# Changing a nanobody against a plasmid stabilization system protein

The target is a plasmid stabilization system protein from Alphaproteobacteria.

Target sequence: MTEERFEVELTQGAEDDLETIHVYLAEHRSAEAAESLLDAFLEKIHTLERYPDRGSIPKELETLGIREFRQVLLDPYRLIYRVIGSKVFILVIADGRRDMQALLERRLLAR

Starting nanobody, numbered sequentially along the chain: QVQLVESGGGLVQPGGSLRLSCAASGSLEDIIRVGWYRQAPGEQRESVASMYMVGFTFYADSVKGRFTISRDNAKNTVALQMNSLKPEDTAVYYCHALQSRDGKSTNYWGQGTQVTVSS

Predicted complex (target, then binder):
């Protein structure tokens, strides 16, 4: 019997984030480096199938009283996600050295 | 353990097409990426096409628009449709899978299938 697992999905925004990072690294480092980083991202994302609650609450959002998002780290990148029912939605993947306050407000809170 | 078996290689003229197939068996849970690599004599193995289980596909620049990776989950197979073949595509093609279990990632490789493109 397979253990019960959460279904993990990437939003279009997160897919675009991965593609942007991949293209940048392939151009400025190598295709091999870009592939290795993507593998590391997907390994981290895969753990959320079993351990969706492992992530912490992003500090930038917690200070705003917003606690429905979680993050896991692949230094220097941050992967922000939300758990709804039996699904995990990957919403943002970004270099954490950026202005994360503005990025998260724009990507997660603006409509 | 994961076992990968390639088929579909052969000799083809420039401009021709081939379809490679990779059958996977064994413990297939937790595979996060499948793909195709190739290696020409005297060169390093290079990624040709990758498919991530979360929906991404990526292609080497040299094959974009000519090669297509696809997956049949019911049959546990991964295919590489290779169109408009060039002599530069001549290589041994390897099926690859990346499995992530209990915080450990393992690479699995097939034995390879020869593709030869010559006039």
């Amino acid at each position: 019997m397979t253990e019960e697992r959460f279904e993990v999905e990437l939003t279009q925004g997160a897919e675009d984030d991965l593609e942007t990072i991949h293209v940048y690294l392939a151009e400025h480092r190598s295709a091999e480096a870009a592939e290795s980083l993507l593998d590391a991202f997907l390994e981290k994302i895969h753990t959320l199938e079993r351990y969706p609650d492992r992530g912490s609450i992003p500090k930038e959002l917690e200070t705003l009283g917003i606690r429905e998002f979680r993050q896991v780290l692949l230094d220097p990148y941050r992967l922000i996600y939300r758990v709804i029912g039996s699904k995990v939605f990957i919403l943002v993947i970004a270099d954490g050295r950026r202005d994360m306050q503005a990025l998260l407000e724009r990507r997660l809170l603006a409509r | 353990q994961v076992q990968l078996v390639e088929s579909g290689g052969g000799l083809v003229q420039p401009g021709g097409s081939l379809r490679l197939s990779c059958a996977a068996s064994g413990s297939l849970e937790d595979i996060i990426r499948v793909g195709w690599y190739r290696q020409a004599p005297g060169e390093q193995r290079e990624s040709v096409a990758s498919m991530y289980m979360v929906g991404f596909t990526f292609y080497a620049d040299s094959v974009k628009g000519r090669f297509t990776i696809s997956r049949d989950n019911a049959k546990n197979t991964v295919a590489l449709q290779m169109n408009s073949l060039k002599p530069e595509d001549t290589a041994v093609y390897y099926c690859h899978a990346l499995q992530s279990r209990d915080g450990k990632s393992t690479n699995y490789w097939g034995q390879g299938t020869q593709v030869t493109v010559s006039s």

All structures and binding outcomes here are computed predictions, not laboratory measurements.

## Mutant 1: M53->K

For M53->K, the predicted result is a decrease in binding relative to the starting design, our first incumbent. The binder's M53 lies in CDR2 and has no steady contact with the target, yet with lysine there the complex cannot be modelled with confidence. The contacts do not explain this loss, and the incumbent stays.

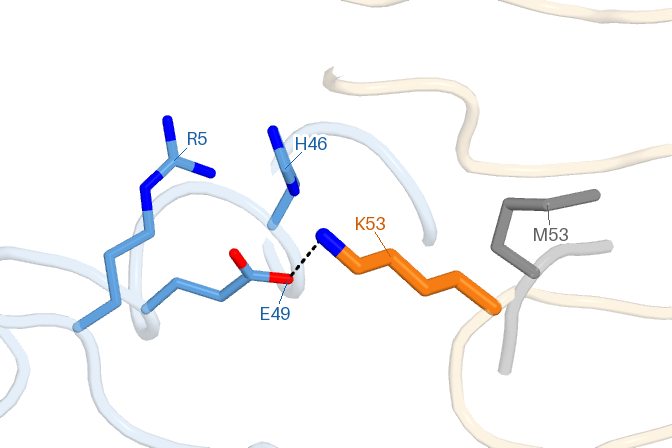
M53->K near target R5, H46 and E49, with the old side chain in gray, the new one in orange and the target's residues in blue. In every panel, a dashed line is a polar contact in that particular model; the discussion ignores those that don't recur across predictions.

## Mutant 2: F56->N

F56->N, applied to this binder, is predicted to give a far looser complex. In the incumbent, this CDR2 phenylalanine rests against the target's L10, on a strand, and its helical E15 and L18. The mutant has no reliable pose. Asparagine is smaller and polar, so it probably makes a poor cover for the leucines. The change is discarded.

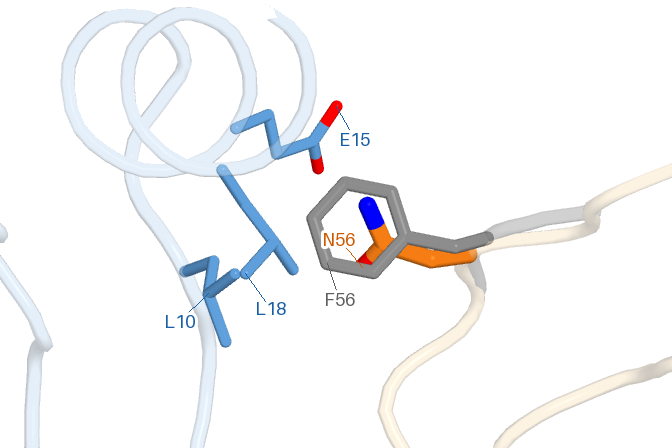
F56->N with target L10, E15 and L18.

## Mutant 3: L28->T and S100->F

The thing to know about L28->T with S100->F is that the pair leaves the predicted interaction about the same. Binder position 28, in CDR1, has no steady target contact as either residue. In CDR3, S100 only grazes the target's E43 and H46, whereas phenylalanine packs against them.

Elsewhere, the binder's D30 is no longer close to the like charge of target E49, but hydrogen bonds disappear from binder S50 to target E35 and from binder Y52 to target D39. Gains and losses may cancel. Neither change is kept.

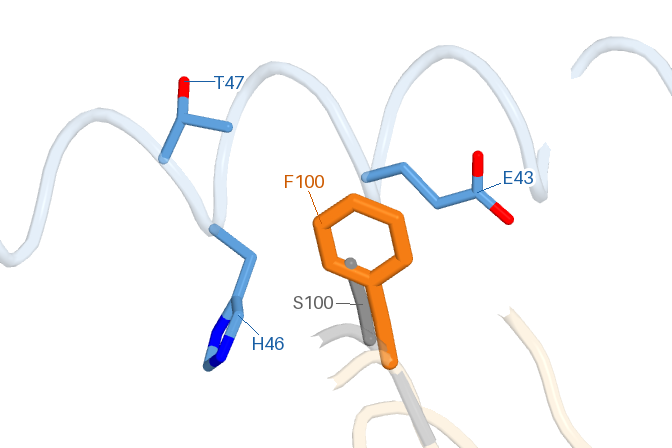
S100->F with target E43, H46 and T47.

## Mutant 4: S100->D and S105->Y

The model suggests that S100->D with S105->Y leaves affinity far lower than before. Both serines belong to the binder's CDR3: S100 brushes the target's E43 and H46, and S105 hydrogen bonds to E43. No dependable pose emerges for the mutant. Aspartate could be repelled by E43, and tyrosine could be too large for the site, but the two effects cannot be separated. The incumbent remains.

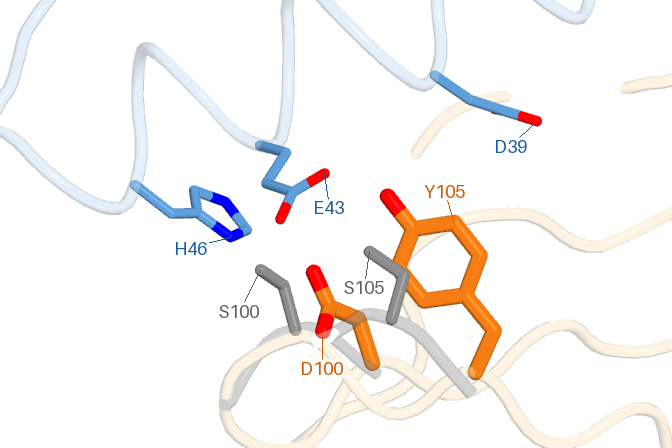
S100->D and S105->Y with target D39, E43 and H46.

## Mutant 5: Y52->F and F56->W

The predicted effect of Y52->F with F56->W on binding, judged against the incumbent, is a large reduction. In CDR2, Y52 lies against the target's L38 and L42 and hydrogen bonds to its D39, while F56 covers the patch around target L18. The first change removes a hydroxyl and the second enlarges a ring.

The mutant's position on the target is uncertain, so crowding by tryptophan is only one possible cause. Both changes are dropped, and the pair shows that preserving aromatic character does not guarantee a fit.

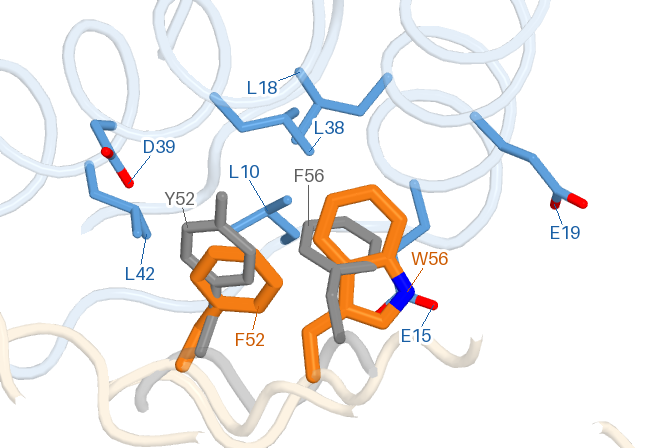
Y52->F and F56->W with target L10, E15, L18, E19, L38, D39 and L42.

## Mutant 6: D30->Y and L98->N

What D30->Y and L98->N together do to predicted binding is weaken it greatly. The binder's D30, in CDR1, forms a salt bridge with R5 on a target loop, and both packs against and hydrogen bonds to target H46. Its L98, in CDR3, leans on target D39.

The mutant cannot be placed with confidence. Tyrosine lacks the charge for the salt bridge, and asparagine offers less nonpolar surface than leucine, so either could contribute. Neither is carried forward.

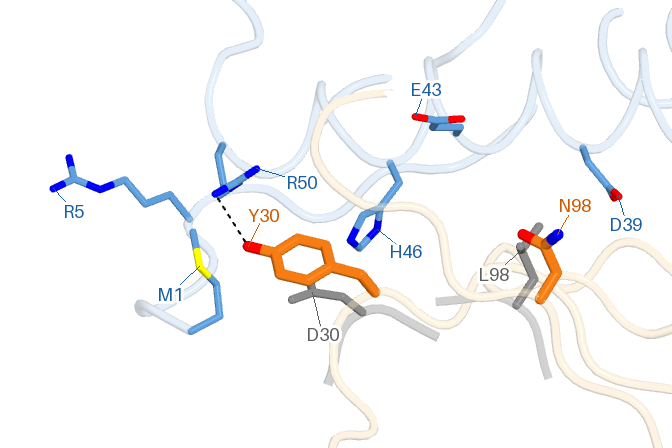
D30->Y and L98->N with target M1, R5, D39, E43, H46 and R50.

## Mutant 7: F58->S

For F58->S, the prediction is a large decrease in binding. The binder's F58, in CDR2, sits against the target's helical residues H22 and L38, and with serine no convincing pose is found. A very small polar side chain probably supplies too little nonpolar surface here. The incumbent keeps its phenylalanine.

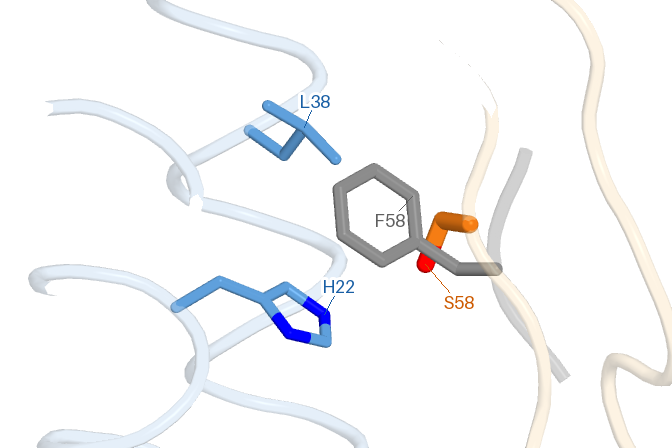
F58->S with target H22 and L38.

## Mutant 8: I32->H and F58->E

I32->H and F58->E, applied together, yield what is predicted to be a far looser binder. In CDR1, I32 nestles among the target's L42, E43 and H46, neighbors on one helix, while F58 meets target H22 and L38.

Each change puts a more polar group in place of a hydrophobic one, and glutamate also brings negative charge toward an acidic surface. With no trustworthy pose and two changes at once, the cause remains open. The pair is rejected.

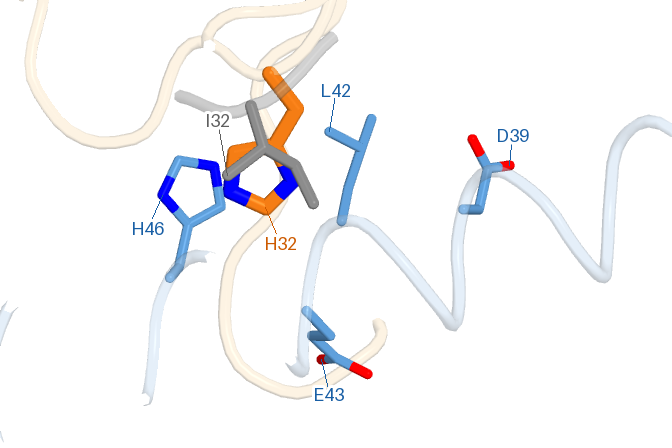
I32->H with target D39, L42, E43 and H46.

## Mutant 9: S105->H

The thing to know about S105->H is that it weakens the predicted interaction. The binder's S105 offers its hydroxyl to target E43, and the histidine mutant has no well-defined pose. Histidine can also donate a hydrogen bond, so its bulky, rigid ring is the likelier problem. That reading fits mutant 4, which has tyrosine here. Serine stays.

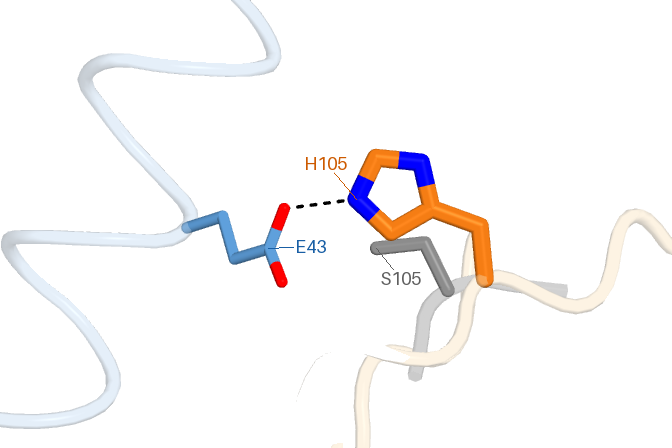
S105->H with target E43.

## Mutant 10: F56->M and L98->S

The model suggests that F56->M with L98->S leaves affinity lower than before. Methionine at binder position 56 still reaches the target's E15 and L18 but no longer L10. Serine at position 98 gives up the leucine's contact with target D39.

The effects spread further. Binder F58 gains contact with target E19, but binder I32 loses its packing on target E43, and the hydrogen bonds from binder S50 and Y52 vanish. Reduced packing is a plausible cause, though it cannot be assigned to one change. The incumbent holds.

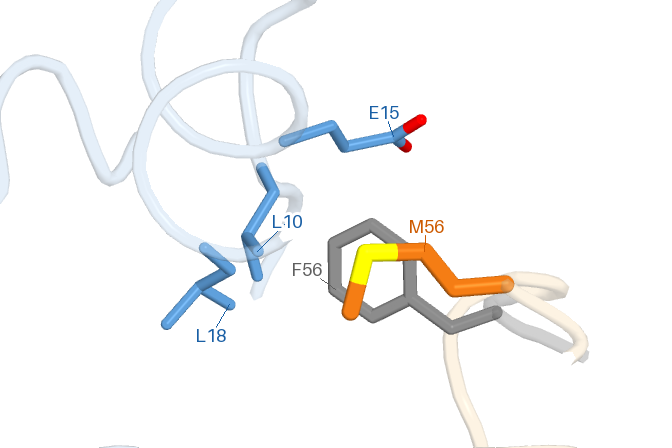
F56->M with target L10, E15 and L18.

## Mutant 11: E29->S and R33->K

The predicted effect of E29->S with R33->K, judged against the incumbent, is a large improvement in binding. Both positions are in the binder's CDR1. E29 has only a glancing contact with target R5, and serine has no steady contact at all. R33 packs against and forms salt bridges with the target's E35 and D39. Lysine keeps the salt bridges without that packing, and binder F56 gains contact with target L38.

The slimmer lysine may let the surfaces settle together, or removing E29 may ease repulsion from a largely acidic target. Neither change is tested alone, so the credit belongs to the pair. This mutant becomes the incumbent.

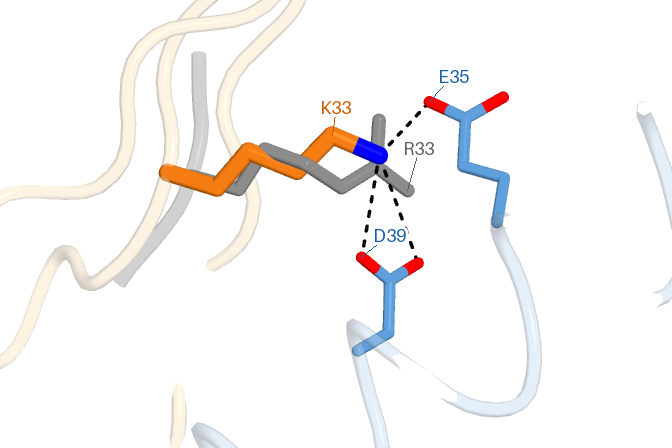
R33->K with target E35 and D39.

## Mutant 12: Y52->A

What Y52->A does to predicted binding is strengthen it. Alanine at this CDR2 position still touches target L42, but gives up the tyrosine's packing on L38 and its hydrogen bond to D39. The binder's S47 and S50 also lose their hydrogen bonds to target E35, and its V54 loses contact with target L42.

Meanwhile, binder K33 now packs against L42. Removing the ring may give the lysine room, although the contacts alone do not establish why so many losses accompany a better outcome. The tyrosine's hydrogen bond is evidently dispensable in this background. The new incumbent carries Y52->A along with E29->S and R33->K.

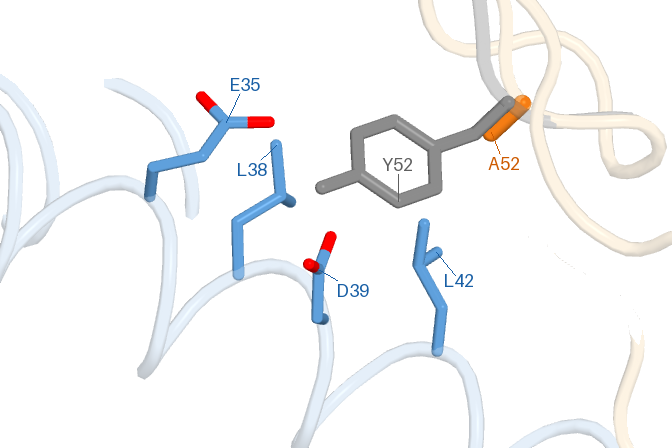
Y52->A with target E35, L38, D39 and L42.

## Mutant 13: D30->Q and S100->K

For D30->Q with S100->K, the computed outcome is a large decrease in binding. Glutamine at binder position 30 still rests on target H46, but loses the hydrogen bond to it and the salt bridge with target R5. Lysine at position 100 packs against the target's E43 and H46 without forming a salt bridge. The binder's framework residue S47 regains its hydrogen bond to target E35 and packs against it.

The added contacts do not compensate. Loss of the aspartate is a reasonable suspect, consistent with mutant 6, but both mutants carry a second change. The incumbent is retained.

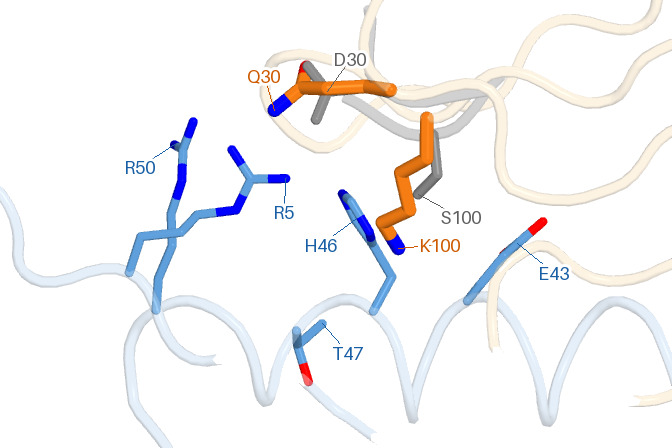
D30->Q and S100->K with target R5, E43, H46, T47 and R50.

## Mutant 14: S105->T

S105->T, applied to the incumbent, yields a binder predicted to be roughly equivalent. Threonine packs against target E43 in place of the serine's hydrogen bond, and binder S100 settles onto target H46. An extra methyl group appears to fit at this CDR3 position without offering any advantage, so the change is not adopted.

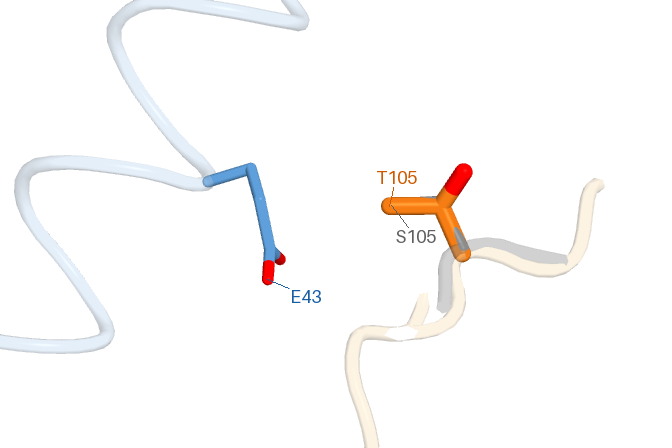
S105->T with target E43.

## Mutant 15: S105->N

The thing to know about S105->N is that it leaves the predicted interaction essentially unchanged. Asparagine only skims the target's D39 and E43, and the hydrogen bond to E43 is lost, so that bond seems to contribute little. Across the variants at binder position 105, size is the better guide: compact polar residues are tolerated, while the ring-bearing mutants fare worse. The incumbent keeps S105.

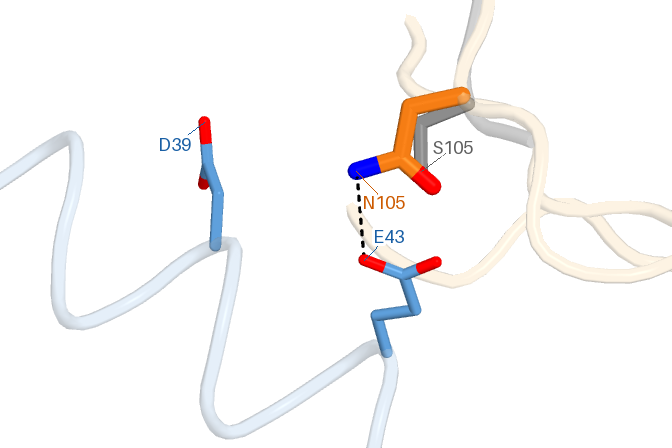
S105->N with target D39 and E43.

## Mutant 16: F58->V

The model suggests that F58->V leaves affinity higher than before. In the current incumbent, binder F58 packs only against target H22, and valine preserves that contact, so the contacts do not explain the gain.

Set beside the serine and glutamate mutants, the result suggests that this position needs nonpolar surface but not a ring. Valine also suits the strand conformation typical of this part of a nanobody. Those earlier mutants have a different background, however, so the comparison is imperfect. F58->V is kept.

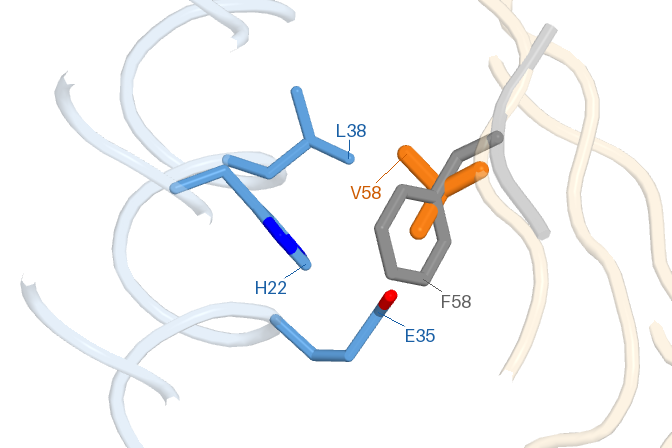
F58->V with target H22, E35 and L38.

## The resulting design

Mutant 16 is the best design overall, combining E29->S, R33->K, Y52->A and F58->V. It is predicted to bind far better than the starting nanobody, and its interface is modelled with confidence.

Final sequence: QVQLVESGGGLVQPGGSLRLSCAASGSLSDIIKVGWYRQAPGEQRESVASMAMVGFTVYADSVKGRFTISRDNAKNTVALQMNSLKPEDTAVYYCHALQSRDGKSTNYWGQGTQVTVSS

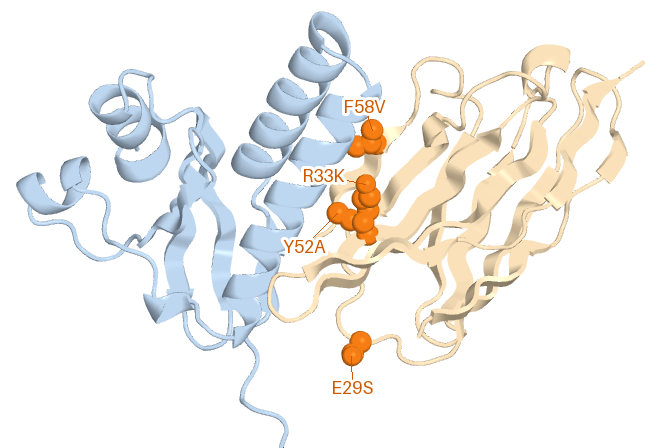
The final complex, with the target in pale blue, the binder in pale orange and the side chains that differ from the start as orange spheres.

## What this target wants from a binder

The predictions favor a binder whose CDR1 matches the target's charges. Binder position 33 supplies a positive charge to target E35 and D39, with lysine favored in combination with S29. Binder D30 pairs with target R5 and H46, and binder I32 packs against target L42, E43 and H46. Both are best retained, although they are only ever changed alongside another residue.

In CDR2, the predictions favor nonpolar side chains of well-matched size. Phenylalanine at binder position 56 covers target E15, L18, E19 and L38. Smaller residues serve around it: A52 against target L42, V54 against target L10 and V58 against target H22. In CDR3, the favored design keeps L98 against target D39 and a compact polar residue at position 105 beside target E43.

The predictions argue against polar replacements at binder positions 56 and 58, lysine at 53 and bulky rings at 105. They also give little reason to add contacts for their own sake: no mutant with extra packing at position 100 improves on its incumbent, whereas trimming the aromatic residues at 52 and 58 does.